# Nanobody substitutions against an iron-sulfur cluster assembly protein

The target is an iron-sulfur cluster assembly accessory protein from Fulvivirga sediminis.

Target sequence: MDGLVPVTLTPKAVEEVKNIMTNKNIPEGYSLRIGIKGAGGCAGFTYMLGFDQKKDNDLEYKQDGIPVLVQKRETMYLLGLEVDFYEGADARGFTFVKTGENVPQ

The binder, a 119-residue nanobody, starts as: QVQLVESGGGLVQAGGSLRLSCAASGSPSDILSMGWYRQAPGKQRELVAAISVGSSTLYADSVKGRFTISRDNAKNTVYLQMNSLKPGDTAVYYCNLVILRKGRLYDYWGQGTQVTVSS

The two are predicted to dock like this:
Amino acid sequence: MDGLVPVTLTPKAVEEVKNIMTNKNIPEGYSLRIGIKGAGGCAGFTYMLGFDQKKDNDLEYKQDGIPVLVQKRETMYLLGLEVDFYEGADARGFTFVKTGENVPQ
Amino acid sequence: QVQLVESGGGLVQAGGSLRLSCAASGSPSDILSMGWYRQAPGKQRELVAAISVGSSTLYADSVKGRFTISRDNAKNTVYLQMNSLKPGDTAVYYCNLVILRKGRLYDYWGQGTQVTVSS
């Protein structure tokens, strides 16, 4: 899986991640972890963002200067997604969207 | 409810080829990705190949260049063409389907199909 980029970040998301890493006391050597959380089954899973150190089963890559970690076994759940950042009057936060191609019918 | 039916496994000599198929019943409309994991005895289940709804593909390093994943959207079916098979490819292969629905991910798994590669 070397060289694989399963999840991309928009310019807005990159900017906000860099802001967090600079201004929120993220330890040196920590990377952006993109993953899933939950028990599965009927409850399903949700997306997770956090900061973490690399572990044995991680895929590691850089995007626009940001080191990113994804557990190799979770890549199928994340493949083809894009992390964006929404900033409006009503809410502020990271979002996950499908990358910008319509699925053929 | 979604059910996955795998086919195409079997016994093959090293260097040979097999084609796995996995059909998703129920015609789900919110598929994010389909793919294949494998598990050999005494080992953890590992991702082999996946294809997203947008046709992005993913391969484990150990199969890259030998395996090809493809999808027939009209039939909600994913295929794994396995060429240049090696004894180390021996495993149970599981079809996996991931759905994104209202911000949550749901996964479904097939029963598995045995692939045995003899030397």

Numbering runs sequentially along each chain rather than following an antibody scheme. All structures and binding effects here are computed, and none is measured.

The site centres on the target's helical residues M76 and Y77, together with loop residues L79 and L81 and strand residues F45, Y47 and K98. Binder S33, Y37, L47, A50, N96 and V98 surround target M76, while CDR3 lies along the target's strand at F45.

Each step alters the reference, meaning the best binder so far, and is compared with it.

## 1. G54A

If G54A is tested, it should come out about level with the reference. The CDR2 glycine has no consistent partner, whereas alanine rests its methyl group on target V103. This small contact brings no evident advantage, so the starting design stays.

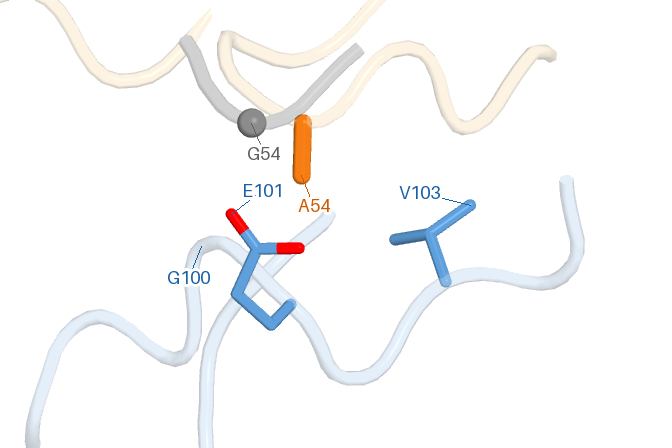
G54A near target G100, E101 and V103, with the old residue gray, the new one orange and the target blue. The close-ups each come from a single predicted structure, whose polar contacts are dashed; the discussion ignores those that don't recur across predictions.

## 2. A50L

Computed scoring of A50L places it far below the reference. The CDR2 alanine sits against target M76, and with leucine the binder can no longer be placed reliably. The larger side chain probably takes space that the methionine needs. Alanine is kept.

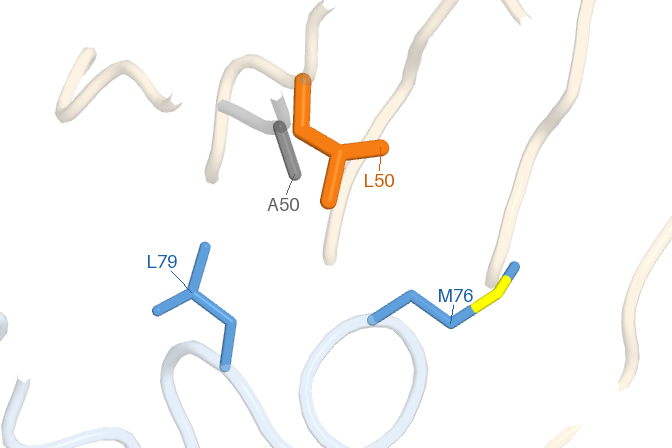
A50L beside target M76 and L79.

## 3. L32A/L97N/R104P/Y106F

Judged against the reference, L32A/L97N/R104P/Y106F is predicted to bind much more weakly. Beforehand, binder L32 contacts target L81 and K98, binder L97 grazes target M76, and binder Y106 meets target G44. Binder R104 touches target T46 and hydrogen-bonds to the backbone of target A43.

The variant has no dependable binding geometry and is dropped. Proline may distort CDR3, and alanine gives up nonpolar surface, but the four effects cannot be separated.

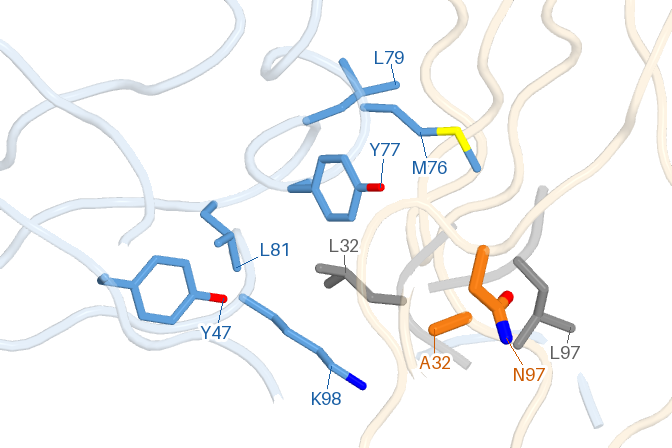
L32A and L97N, laid onto the reference pose, near target M76, Y77, L81 and K98.

## 4. L97G

In the L97G variant, predicted recognition of the target is about the same. Glycine gives up a marginal contact with target M76. Binder Y37 also loses its hydrogen bond to the target R73 backbone, and binder L47 parts from target M76. New contacts may compensate: the binder S29 backbone bonds to target K98, and binder L32 reaches target G80. The reference is unchanged.

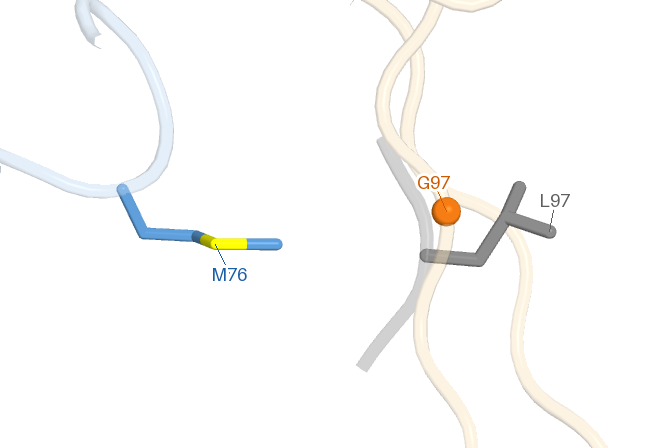
L97G beside target M76.

## 5. V53Y

For the V53Y variant, modelled affinity stays roughly level with the reference. Valine only brushes target K98, while tyrosine extends to target G100. The binder I31 backbone gains a hydrogen bond to target K98, and binder L32 meets target G80. However, binder Y37 and L58 lose their respective contacts with target R73 and T75. The trade appears even, and valine stays.

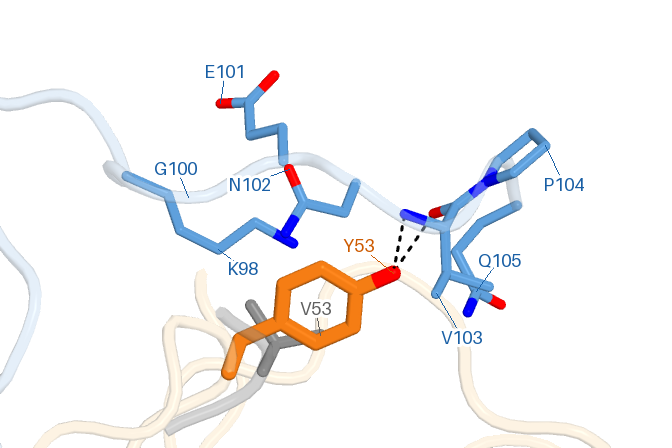
V53Y near target K98 and G100 through Q105.

## 6. A50V

The binder is altered by A50V, and its predicted grip loosens. Where alanine fits against target M76, valine leaves the complex uncertain. The penalty is smaller than with leucine, which suggests a tight space that suffers more as bulk increases. Alanine again stays.

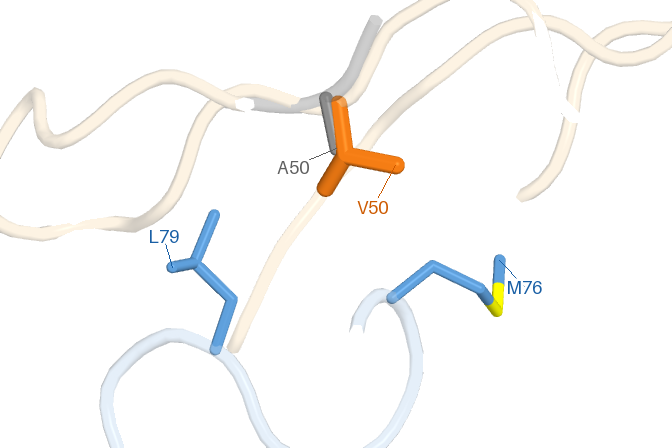
A50V beside target M76 and L79.

## 7. L32I

If L32I is tested, it should come out ahead of the reference. The CDR1 leucine contacts target L81 and K98, while isoleucine keeps only the latter. Branching closer to the backbone may suit the loop's shape, but the contacts do not explain the gain. The L32I variant becomes the reference.

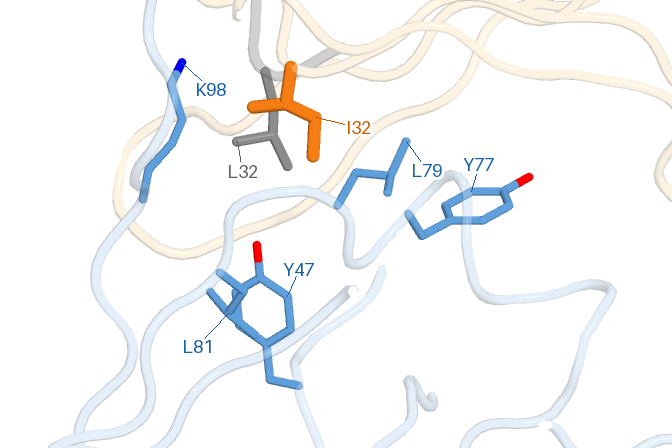
L32I among target Y47, Y77, L79, L81 and K98.

## 8. S33L

Computed scoring of S33L puts it far below the reference. The CDR1 serine hydrogen-bonds to the backbone of target M76. Leucine removes the hydroxyl and adds bulk, and no reliable complex emerges. Crowding is a plausible cause, though this step alone cannot distinguish it from loss of the bond. Serine is retained.

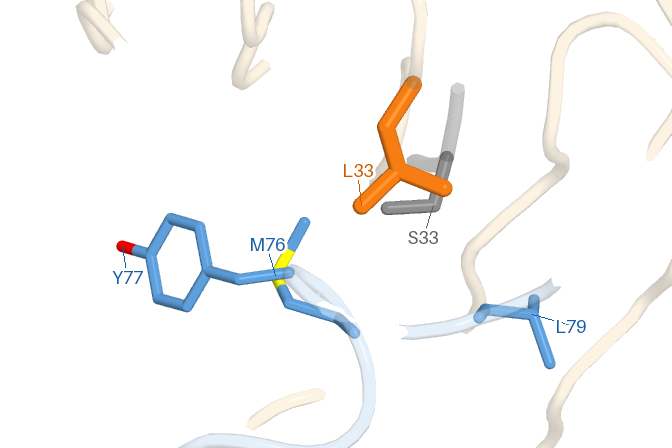
S33L beside target M76, Y77 and L79.

## 9. D30N/S33L/I51V/R104I

Judged against the reference, D30N/S33L/I51V/R104I is expected to diminish binding greatly. Binder D30 and I51 make only glancing contact with target K98 and L79, respectively, while binder S33 and R104 bond to the target backbone at M76 and A43. The variant cannot be positioned with confidence and is discarded. S33L could account for this by itself, so we learn little about its companions.

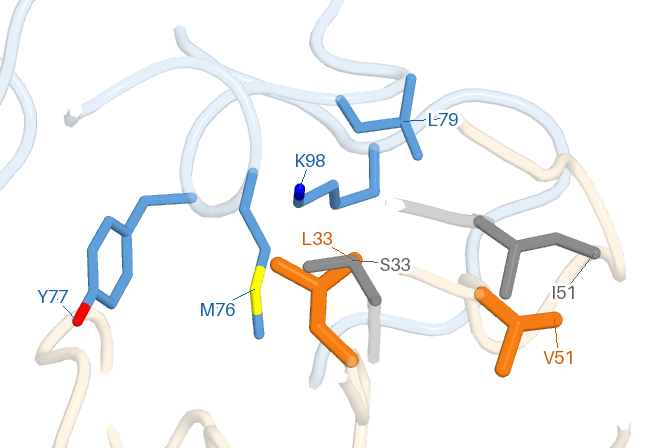
S33L and I51V near target M76, Y77, L79 and K98.

## 10. G35E/L100A/R104G/Y106D

In the G35E/L100A/R104G/Y106D variant, predicted recognition is far poorer. Binder G35 lies at the edge of target M76, binder L100 rests against target Y47 and K98, and binder R104 and Y106 engage target A43 and G44. No trustworthy arrangement replaces these contacts. Placing a charge beside methionine and trimming three CDR3 side chains could both be costly. The reference stands.

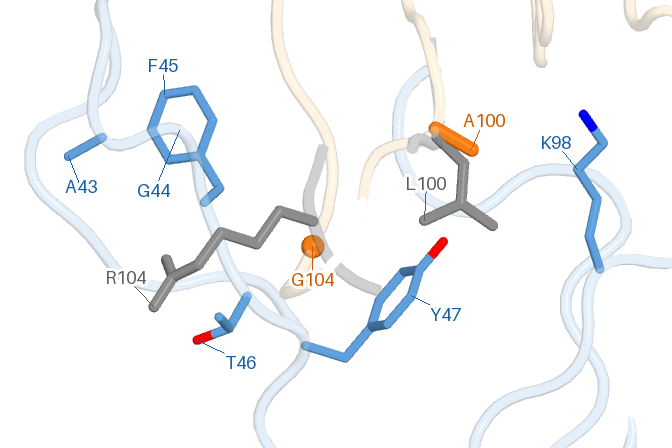
L100A and R104G, laid onto the reference pose, near target A43 through Y47 and K98.

## 11. G35F/G54T/L100W/L105F

For the G35F/G54T/L100W/L105F variant, computed affinity falls far below that of the reference. Before the change, binder L105 shares a backbone hydrogen bond with target F45 and, like binder L100, leans on target Y47. Binder G35 skims target M76, and binder G54 has no regular partner. Three new aromatic side chains may overfill the interface, but the variant's placement is too uncertain to tell. None of the four is kept.

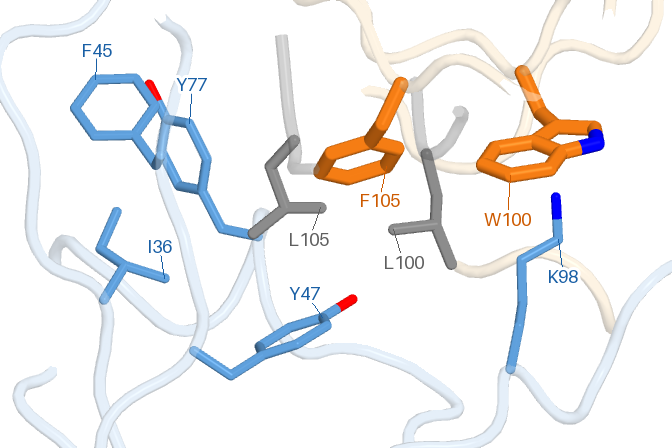
L105F and L100W, laid onto the reference pose, near target F45, Y47, Y77 and K98.

## 12. V53Q

The binder is altered by V53Q, and its modelled grip remains much as it was. Neither valine nor glutamine makes a lasting target contact in this background. Together with V53Y, this suggests a tolerant, peripheral position. Valine remains.

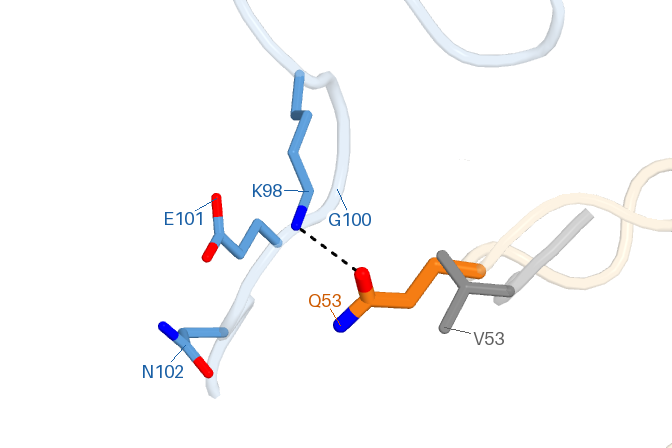
V53Q near target K98, G100, E101 and N102.

## 13. L58Y

If L58Y is tested, it should come out far ahead of the reference. The CDR2 leucine touches target M1, L4 and L79, whereas tyrosine lies against target L4, L59 and T75. Binder D61 also loses its hydrogen bond to the target M1 backbone.

The broad ring spans a strand and a helix of the target, which may offer firmer support than the end of the chain. L58Y joins L32I in the reference.

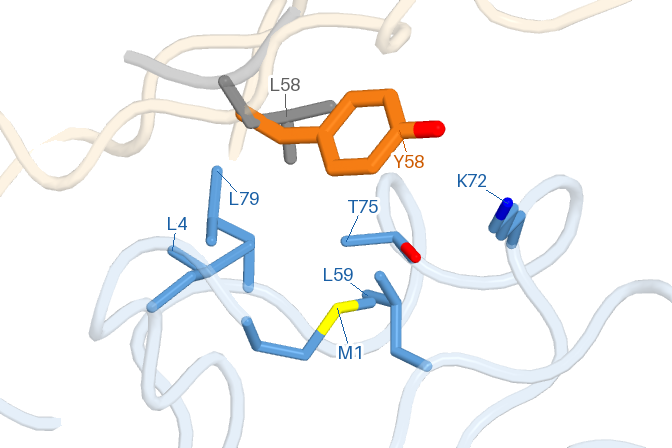
L58Y among target M1, L4, L59, T75 and L79.

## 14. D30Y/S52E/S56R/Y106F

Computed scoring of D30Y/S52E/S56R/Y106F places it far below the reference. The binder now sits differently on the target. Its S52 and S56 previously met target L79, but their replacements both contact target F96, with the arginine also bonding to that residue's backbone and forming a salt bridge with target E101. Binder Y30 exchanges aspartate's faint contact with target K98 for contacts with target I20 and F85 and a hydrogen bond to target E16. Binder position 106 loses target G44.

Long, charged side chains may be unwelcome beside the nonpolar target L79, though no substitution is isolated here. New contacts do not guarantee a better design, and the variant is dropped.

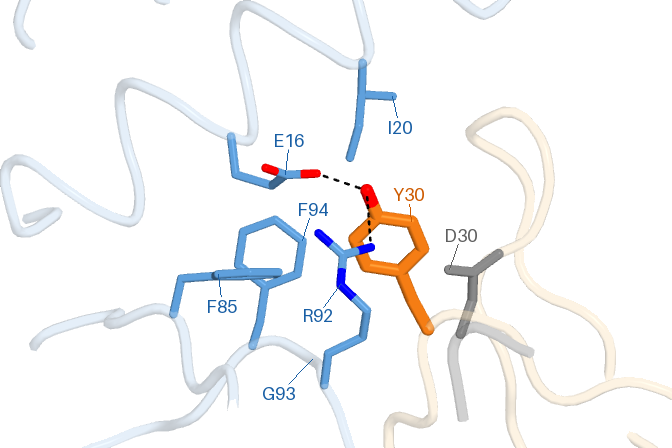
D30Y near target E16, I20 and F85, with the old binder laid onto the new pose.

## 15. S33A

Judged against the reference, S33A confers essentially no change in predicted binding. Alanine replaces serine's hydrogen bond to the target M76 backbone with nonpolar contact to the same residue. The bond therefore seems dispensable, which points to size as the trouble with S33L. The reference keeps serine.

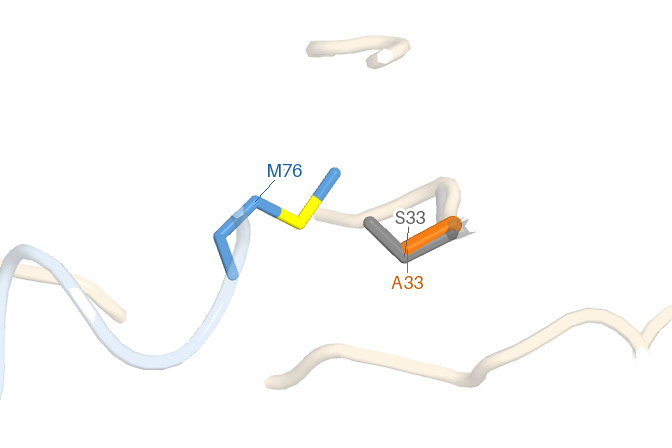
S33A beside target M76.

## 16. D107I

In the D107I variant, recognition is predicted to be far poorer. The CDR3 aspartate both touches and hydrogen-bonds to target Y77. Isoleucine contacts target F45 and Y77, but its side chain cannot accept a hydrogen bond. Extra nonpolar contact apparently does not make up for the polar partnership, so aspartate stays.

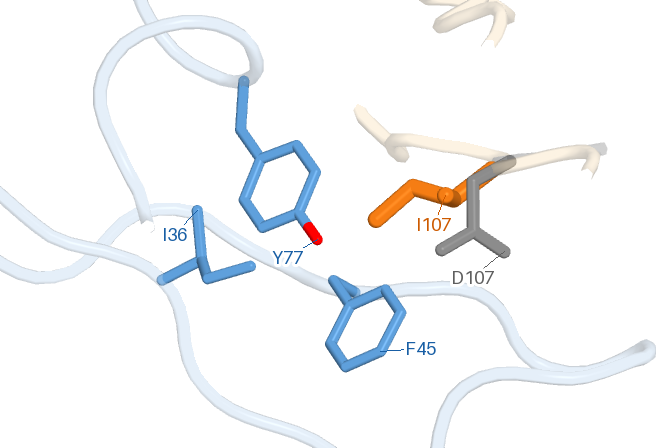
D107I near target I36, F45 and Y77.

## 17. T57I/V98A/L105A/Y106H

For the T57I/V98A/L105A/Y106H variant, predicted affinity rises relative to the reference. Three binder positions keep their partners: 57 still grazes target L4 and L79, 98 meets target M76 and Y77, and 106 meets target G44. Binder A105 preserves the backbone hydrogen bond to target F45 and the contacts with target F45 and Y47, and adds target Y77.

Elsewhere, binder L100 gains target V97, while binder I32 loses target K98. Binder R104 now leans on target F45 and exchanges simple contact with target T46 for a hydrogen bond. Smaller side chains may let CDR3 settle closer, but the credit belongs to the group. All four are carried forward.

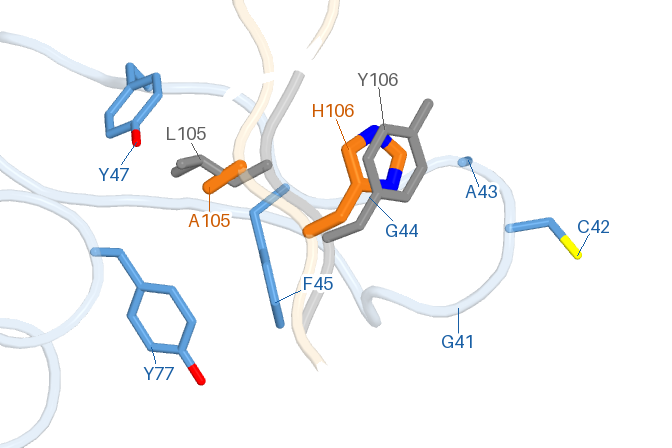
L105A and Y106H near target G44, F45, Y47 and Y77.

## The resulting design

The best design overall carries L32I/T57I/L58Y/V98A/L105A/Y106H. It is predicted to bind far better than the starting nanobody, and its interface is modelled with confidence.

Final sequence: QVQLVESGGGLVQAGGSLRLSCAASGSPSDIISMGWYRQAPGKQRELVAAISVGSSIYYADSVKGRFTISRDNAKNTVYLQMNSLKPGDTAVYYCNLAILRKGRAHDYWGQGTQVTVSS

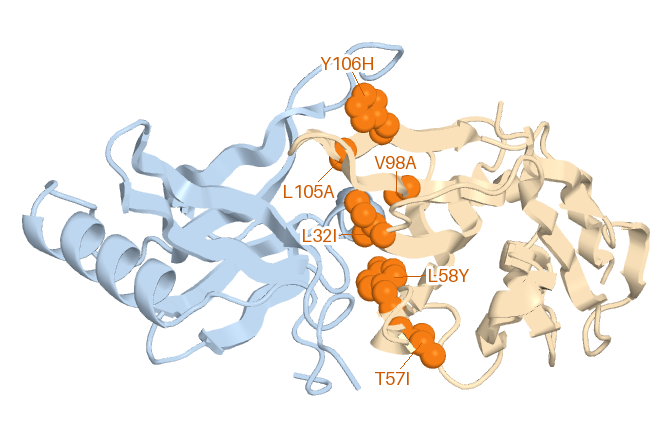
The final complex, with the target pale blue, the binder pale orange and side chains that differ from the start as orange spheres.

## What this target wants from a binder

The predictions favor a close-fitting pocket for target M76, lined by binder Y37, L47, N96 and A98 and kept open by small residues: alanine at 50, and serine or alanine at 33. Beside it, they favor isoleucine at binder position 32 and especially tyrosine at 58, where the ring reaches target L4, L59 and T75.

In CDR3, the predictions favor aspartate at 107 as a hydrogen-bond partner for target Y77. The best design also has leucine at 100 against target Y47 and V97, arginine at 104 bonding to target A43 and T46, and alanine at 105 pairing its backbone with target F45. Those three positions change only in groups, so their individual needs are less certain.

Binder positions 53, 54 and 97 tolerate the single substitutions tried, without gain. The predictions argue against bulk at binder positions 33 and 50 and against a nonpolar replacement at 107. More tentatively, they disfavor large residues at binder position 35 and long, charged ones at 52 and 56, where serines face target L79.